# Swaps in a minibinder against Pseudomonas inhibitor of vertebrate lysozyme

Target, the inhibitor of vertebrate lysozyme from Pseudomonas: MHTSFRTLAAALLMGGSAMVMAANDGQSRVNELLSSAPEYRTTWAKVVKKEERLPDWVINLSGASEQQMTAATEDGDKYLVGPLCETADTCKSKRLIVAFSLDKEDAYAMLVEVPAGLPADKSPTRHATYRYLGKPDEGMQKLLNEELRKDPNWY

Starting minibinder: EERRFREDDYEMYAYRENGRWYIYIYSDDGYVIYIEEDGRGKLRGYVYYNNRLVHYFELPRSQFKTFEQVYNRAKRRLRRWLREQQ

In silico complex, binder last:
Amino acid sequence: MHTSFRTLAAALLMGGSAMVMAANDGQSRVNELLSSAPEYRTTWAKVVKKEERLPDWVINLSGASEQQMTAATEDGDKYLVGPLCETADTCKSKRLIVAFSLDKEDAYAMLVEVPAGLPADKSPTRHATYRYLGKPDEGMQKLLNEELRKDPNWY
Amino acid sequence: EERRFREDDYEMYAYRENGRWYIYIYSDDGYVIYIEEDGRGKLRGYVYYNNRLVHYFELPRSQFKTFEQVYNRAKRRLRRWLREQQ
Repeated sequence: MHTSFRTLAAALLMGGSAMVMAANDGQSRVNELLSSAPEYRTTWAKVVKKEERLPDWVINLSGASEQQMTAATEDGDKYLVGPLCETADTCKSKRLIVAFSLDKEDAYAMLVEVPAGLPADKSPTRHATYRYLGKPDEGMQKLLNEELRKDPNWY
Repeated sequence: EERRFREDDYEMYAYRENGRWYIYIYSDDGYVIYIEEDGRGKLRGYVYYNNRLVHYFELPRSQFKTFEQVYNRAKRRLRRWLREQQ
């Protein structure tokens, strides 16, 4: 393989499929990322390694993802951004907003928890707790919050 | 205040002096990113390779509360610039 490209067609077909899957990550869901490519697993492991007392669904990105991730740009870099809920039934109270760079080398997240019993007409923005993962700067925090604000029940 | 750490193939040293931030980031492949606060709301980044200035960038100071946040942004800037040299 290190010789000239005599095997390029076979390597391209196999490696091209991996590159094609990476190029289609804009259609991925957060709970599919870690199984879709080893680079996501490596990068996410570095993020969670720096944290204490994370729930398993955050560590494993194993919650519910009903929305496909979408592309966003921050500081000239492209990210796939999307939500993950603890379960399908707890989306309003326990969710994680996740952003991965397209090259899969950086990840950021915001864990959002709303207190139990908050009436539906009360602003969740003012009562939620926000925990940032991966040490996002304010520009990255803005990107994560813009994804959260796509929810019409987030005000 | 002062902060030093190593992460993967990067090392950072940063400190505050006279209210201004100074950050040094060293890559194992020989890049040095020097970042200084200009006192007018900017962080000025200088990228050196083989003791030559090869790239310059600016960041808004207000986007950062910690040295680690600047470090993460600077690595992304370097990585993007390197891709553009290909």

All structures and effects on binding here are a model's predictions, presumably sensible estimates but never measured.

## Mutant 1: p.Val47Ile + p.Ser62Arg

The p.Val47Ile + p.Ser62Arg mutant is a better predicted binder than the starting design and becomes the reference. Binder position 47, on the fifth strand, has no lasting contact with the target as either valine or isoleucine. Loop position 62 only grazes target Glu138, before and after. Elsewhere, binder Arg76 trades its contacts with target Asp106 and Tyr108 for a hydrogen bond to the Glu74 backbone and packing against Asp77 and Tyr79. Added positive charge may suit this acidic surface, but neither swap can be credited alone.

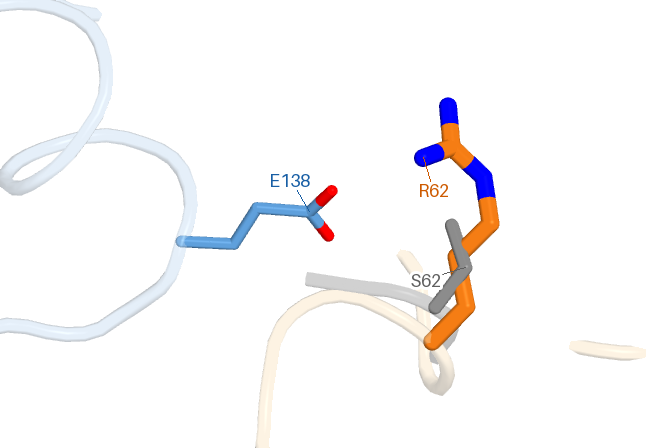
Close-up of p.Ser62Arg near target Glu138, with the old side chain in gray, the new one in orange and target residues in blue. Throughout, dashed lines are the polar contacts of just the one model drawn; the text follows the consensus of the predictions, so the two can differ.

## Mutant 2: p.Asn72Ser + p.Arg79Asp

Predicted binding is far weaker with p.Asn72Ser + p.Arg79Asp, so the reference stays. In the reference's helix, Asn72 lightly brushes target Tyr108, Gly134 and Lys135, while binder Arg79 forms salt bridges with target Asp103 and Asp106 and rests against Glu105. The model cannot place the mutant reliably. An aspartate facing that acidic patch would plausibly be repelled, although the serine may also contribute.

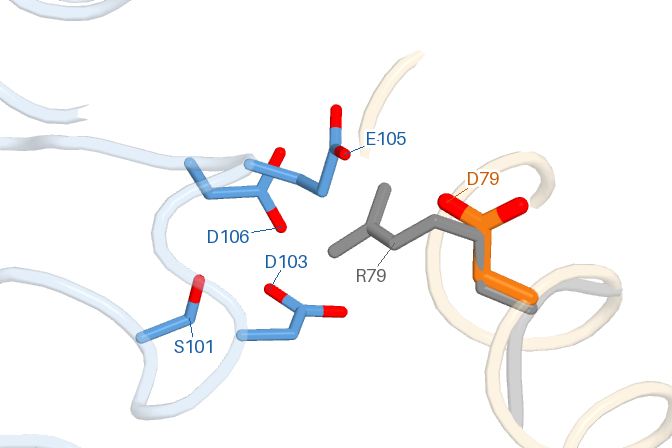
The p.Arg79Asp swap, laid onto the reference's pose, beside target Ser101, Asp103, Glu105 and Asp106.

## Mutant 3: p.Gln63Glu + p.Gln69Gly

By the model, p.Gln63Glu + p.Gln69Gly is much less likely to bind, and it is dropped. In the reference, loop residue Gln63 lies against target Glu138, and their backbones share a hydrogen bond. Binder Gln69, on the helix, bonds to the backbone of target Pro136 and contacts both Pro136 and Asp137. No dependable arrangement emerges for the mutant. Glutamate would put a like charge beside target Glu138, and glycine removes a side chain and tends to loosen helices, so either could be responsible.

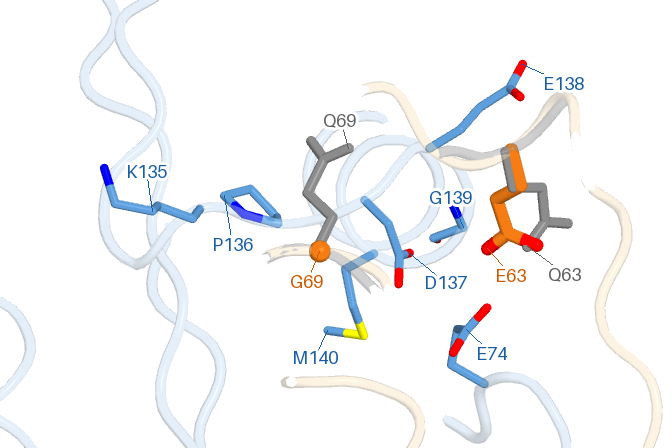
The p.Gln63Glu + p.Gln69Gly swaps, overlaid on the reference's pose, with target Glu74 and Lys135 through Met140.

## Mutant 4: p.Thr66Glu

The swap p.Thr66Glu is expected to enhance affinity and is carried into the reference. Threonine at this binder loop position makes no persistent contact, whereas glutamate lies along target Lys135 and forms a salt bridge with it. Binder Gln69 now also meets that lysine, and binder Asn72 gains hydrogen bonds to the backbone of target Gly134 and Lys135. The new charge pair probably helps seat this target loop against the helix.

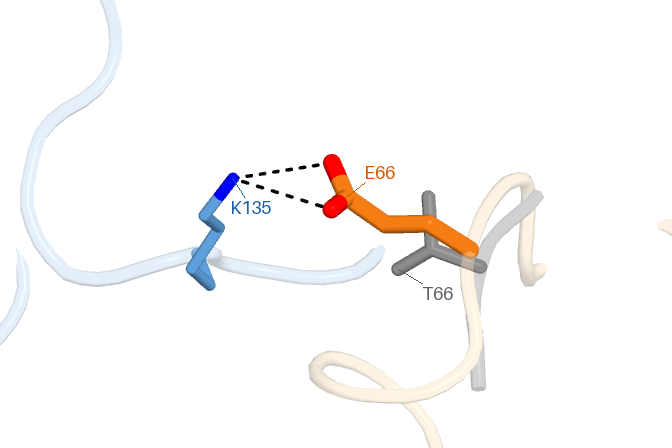
The p.Thr66Glu swap beside target Lys135.

## Mutant 5: p.Gln69Ser + p.Asn72Arg

The pair p.Gln69Ser + p.Asn72Arg gives a much poorer predicted binder and is not kept. The short Ser69 hydrogen-bonds to target Asp137 but lacks glutamine's contacts with Lys135 and Pro136. Binder Arg72 keeps the bond to the backbone of target Lys135, loses the one to Gly134 and brings a positive charge close to target Lys50. Binder Gln63 and Phe64 also let go of target Glu138 and Asp137, respectively. Shorter reach and charge repulsion may both play a part.

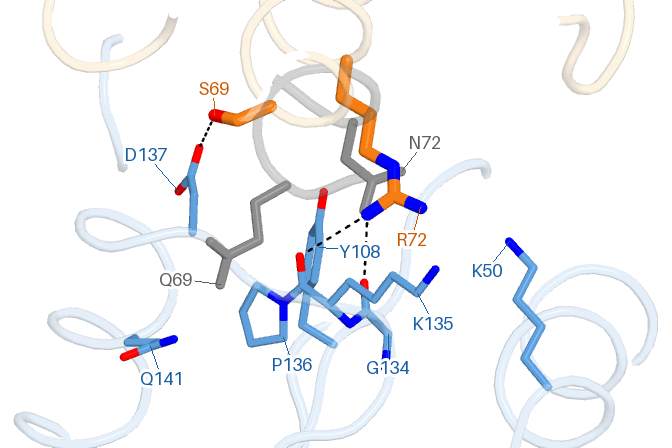
The p.Gln69Ser + p.Asn72Arg swaps among target Lys50, Tyr108, Gly134 through Asp137, and Gln141.

## Mutant 6: p.Glu7Tyr + p.Gln69Asp

Together, p.Glu7Tyr + p.Gln69Asp are expected to reduce affinity sharply, leaving the reference in place. On the binder's first strand, Tyr7 gives up glutamate's salt bridge with target Lys50 and finds no steady partner. Binder Asp69 replaces glutamine's packing and hydrogen bond with a negative charge near target Asp137. The binder moves, separating its Asp8 from target Lys46 and its Gln63 from target Glu138. Both swaps appear to spoil the charge match.

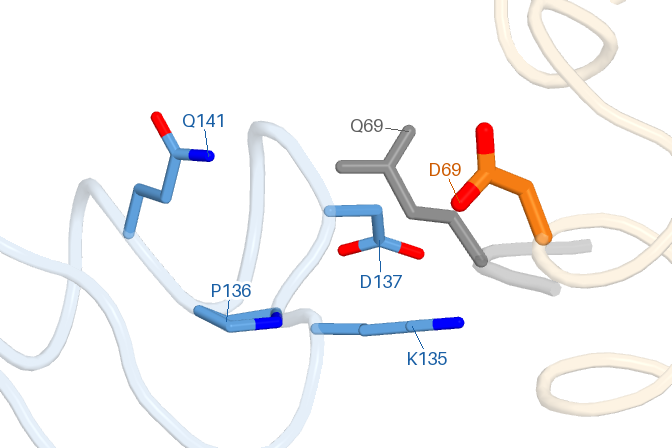
The p.Gln69Asp swap with target Lys135, Pro136, Asp137 and Gln141.

## Mutant 7: p.Arg3Tyr

With p.Arg3Tyr the design is more likely to bind, by the model, and this mutant becomes the reference. Neither side chain at this first-strand position engages the target consistently, and binder Arg76 loses its packing against target Asp106. The contacts do not explain the gain.

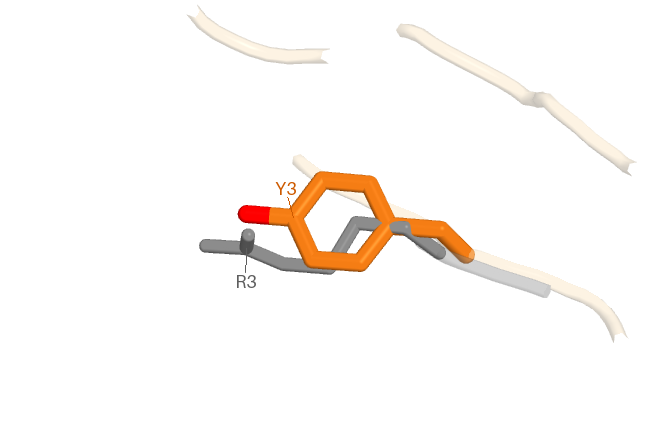
The p.Arg3Tyr swap, with no target residue near enough to draw.

## Mutant 8: p.Arg73Ala

Predicted binding becomes much weaker after p.Arg73Ala, which is set aside. From the binder's helix, Arg73 forms salt bridges with target Glu74, Asp75 and Asp137, linking separate stretches of the target chain. Alanine only skims Asp137. The binder settles differently, with its Arg76 leaving target Glu74 for Asp137, Asp106 and Tyr108. That rearrangement apparently cannot make up for the missing charge.

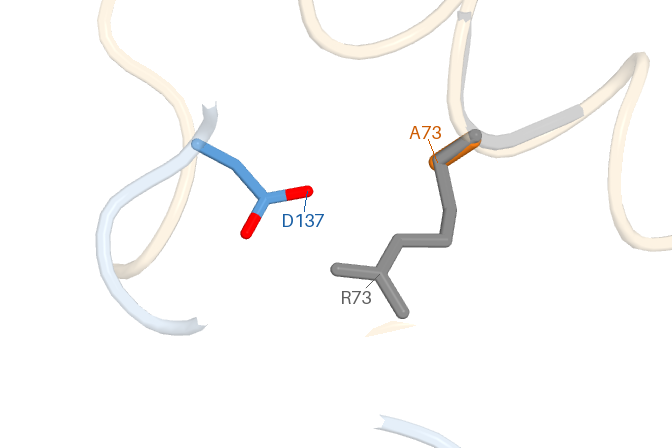
The p.Arg73Ala swap near target Asp137, with the reference binder laid onto the new pose.

## Mutant 9: p.Glu66Thr

The reversion p.Glu66Thr makes a far poorer predicted binder, so the reference keeps Glu66. Threonine loses the salt bridge and packing with target Lys135, and binder Asn72 loses its hydrogen bond to that lysine's backbone. Binder Arg80 gains a salt bridge with target Asp77, without rescuing the result. As in mutant 4, the glutamate seems to support neighboring contacts as well as making its own.

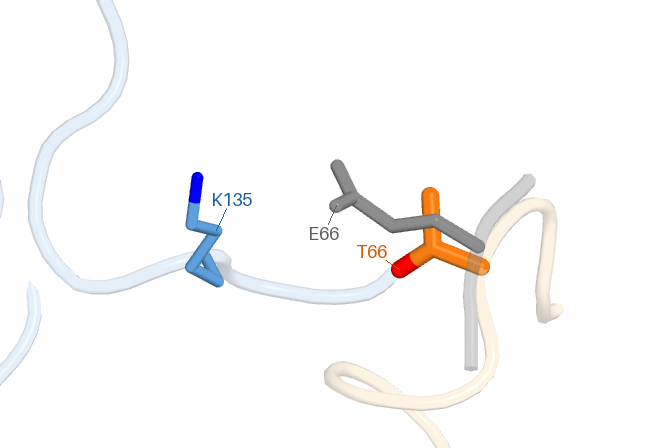
The p.Glu66Thr swap next to target Lys135.

## Mutant 10: p.Gln63Lys + p.Glu66Tyr

A large drop in affinity is expected from p.Gln63Lys + p.Glu66Tyr, and neither swap is retained. Binder Lys63 still leans on target Glu138, but it loses the backbone hydrogen bond and forms no salt bridge despite the opposite charges. Binder Tyr66 does not hold target Lys135, which pairs with binder Glu68 instead. Binder Asn72 also loses its bonds to the target backbone. Given mutant 9, losing Glu66 is a likely contributor.

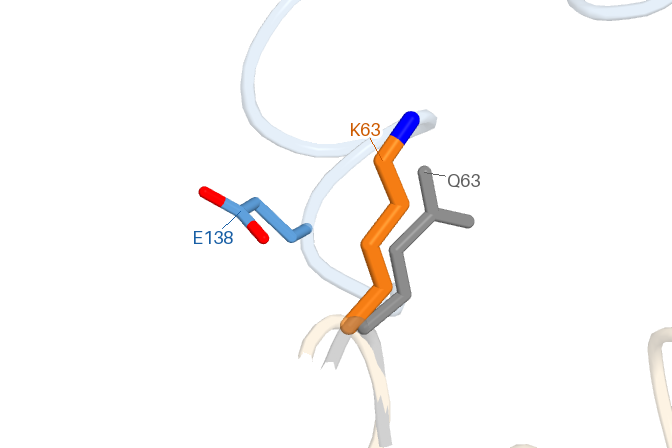
The p.Gln63Lys swap at target Glu138, with the reference binder superposed on the new pose.

## Mutant 11: p.Phe64Tyr

The model finds p.Phe64Tyr much less likely to bind, and the reference is unchanged. Either ring in this binder loop sits against target Asp137, and the mutant even adds a salt bridge between binder Arg80 and target Asp77. The contacts leave the loss unexplained, though the added hydroxyl may be hard to accommodate.

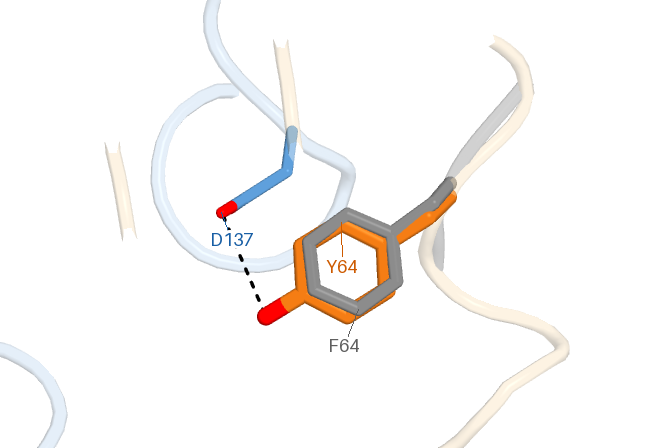
The p.Phe64Tyr swap beside target Asp137.

## Mutant 12: p.Glu66Tyr + p.Arg79Lys

For p.Glu66Tyr + p.Arg79Lys, predicted binding is far weaker, and the mutant is discarded. Binder Tyr66 again leaves target Lys135 to binder Glu68, and binder Asn72 again loses its hydrogen bonds to the target. Binder Lys79 keeps a positive charge but pairs with target Glu105 in place of Asp103 and Asp106. The binder repositions, and those aspartates pair with its Arg76 and Lys75, respectively. Lysine may span neighboring acids less well than arginine's broad guanidinium group, but its effect cannot be separated from the loss of Glu66.

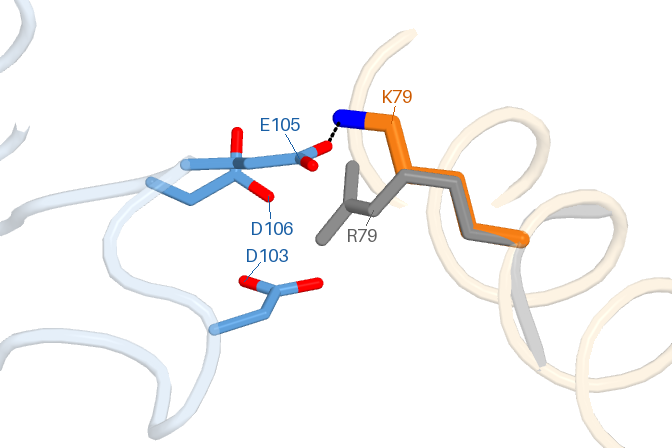
The p.Arg79Lys swap with target Asp103, Glu105 and Asp106, the reference binder overlaid on the new pose.

## Mutant 13: p.Glu66Lys

The charge reversal p.Glu66Lys is expected to reduce affinity greatly and is not adopted. Binder Lys66 makes no stable contact, so the pairing with target Lys135 disappears, along with binder Asn72's bond to that residue's backbone. Since neutral threonine also fares badly, the missing acid may be explanation enough, without any repulsion between lysines.

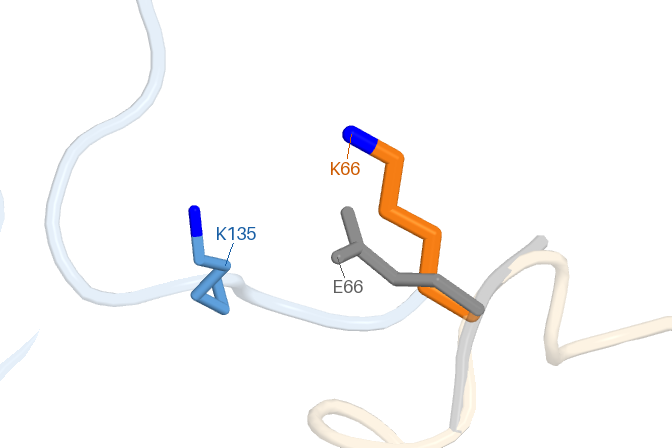
The p.Glu66Lys swap near target Lys135.

## Mutant 14: p.Gln69Trp

A much poorer predicted binder results from p.Gln69Trp, so the reference stands. Binder Gln69 fits against target Lys135, Pro136 and Asp137 while hydrogen-bonding to the Pro136 backbone. With tryptophan, the model finds no convincing way to dock the binder. The indole may be too bulky, but smaller replacements also lose in the paired swaps, suggesting that glutamine's particular length and amide are what suit this spot.

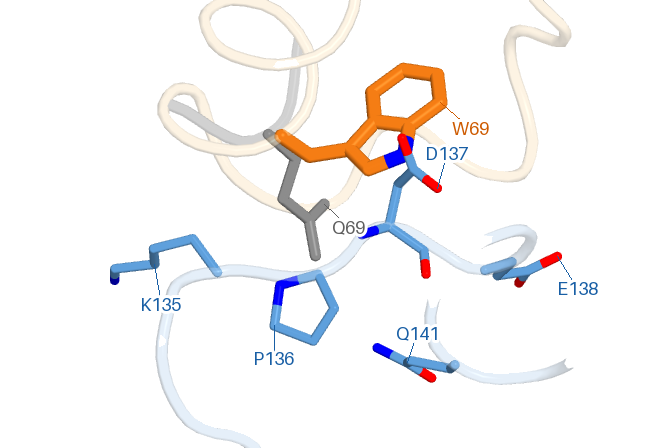
The p.Gln69Trp swap, placed on the reference's pose, with target Lys135 through Glu138, and Gln141.

## Mutant 15: p.Arg73Tyr

The p.Arg73Tyr mutant is far less likely to bind, by the model, and goes no further. Tyrosine lies against target Asp75 and hydrogen-bonds to it, but arginine's salt bridges with target Glu74, Asp75 and Asp137 are gone. As with alanine, the binder moves and its Arg76 turns from target Glu74 to Asp137. A neutral hydrogen-bond donor seems a poor substitute for a cation here.

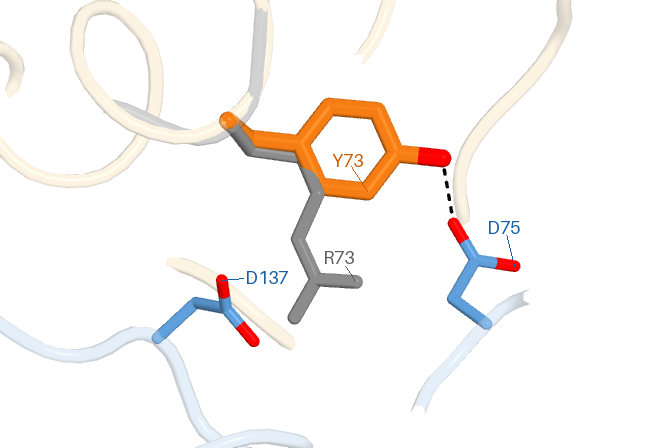
The p.Arg73Tyr swap by target Asp75 and Asp137, with the reference binder laid onto the new pose.

## Mutant 16: p.Arg73Leu

With p.Arg73Leu, predicted binding is much weaker, and the reference keeps its arginine. Leucine suits a helix but makes only glancing contact with target Asp75 and Asp137. Binder Arg62 takes up salt bridges with target Glu74 and Asp137, while binder Gln63 loses its packing against target Glu138 and changes how it hydrogen-bonds there. Small, aromatic and aliphatic replacements all fare badly, which points to a need for positive charge at position 73 itself.

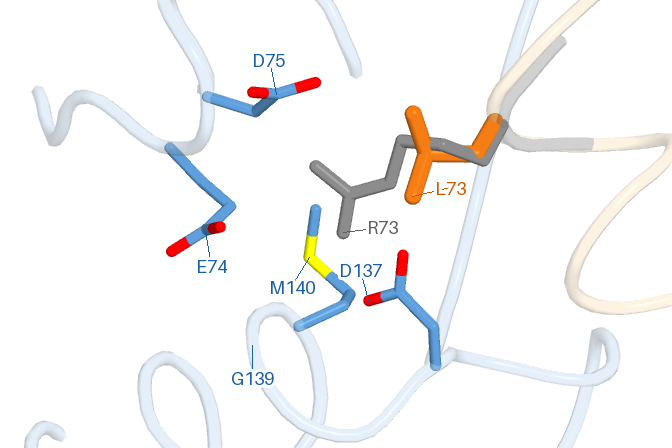
The p.Arg73Leu swap among target Glu74, Asp75, Asp137, Gly139 and Met140.

## Final design

The best design is mutant 7, which carries p.Arg3Tyr + p.Val47Ile + p.Ser62Arg + p.Thr66Glu. It is a far better predicted binder than the start, and its interface is modelled with confidence.

Final sequence: EEYRFREDDYEMYAYRENGRWYIYIYSDDGYVIYIEEDGRGKLRGYIYYNNRLVHYFELPRRQFKEFEQVYNRAKRRLRRWLREQQ

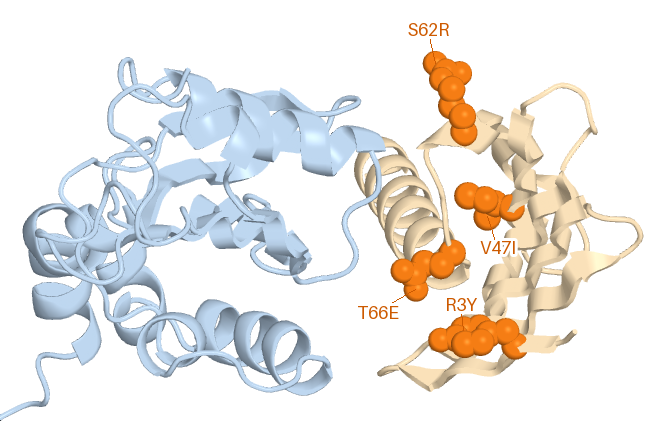
The whole final complex, with the target in pale blue, the binder in pale orange and side chains that differ from the start as orange spheres.

## What the target wants from a binder

The predictions favor a helix that presents arginines to the target's acidic surface. Binder Arg73, bridging target Glu74, Asp75 and Asp137, has the clearest support. Binder Arg76, Arg77, Arg79 and Arg83 extend the pairing across target Glu74, Asp75, Asp77, Asp103 and Asp106, and binder Arg80 bonds to the backbone of target Asp75, though none of these is swapped alone.

Opposite the target's lysines, the predictions favor acids. Single swaps support binder Glu66 against target Lys135. In the final model, binder Glu7 and Glu68 also pair with target Lys50, and binder Asp8 with target Lys46.

Along target Gly134 to Glu138, the favored design hydrogen-bonds to the backbone through the amide side chains of binder Gln69 and Asn72 and the main chain of binder Gln63, with binder Phe64 resting on target Asp137. Binder Tyr3, Ile47 and Arg62 are retained without a clear interface role.

The changes to avoid, by these predictions, are an uncharged residue at binder position 73, loss of the acid at 66, tryptophan at 69 and even the added hydroxyl of tyrosine at 64. Acids at binder positions 63, 69 and 79, facing the target's own acids, also look unfavorable, though that evidence comes only from paired swaps.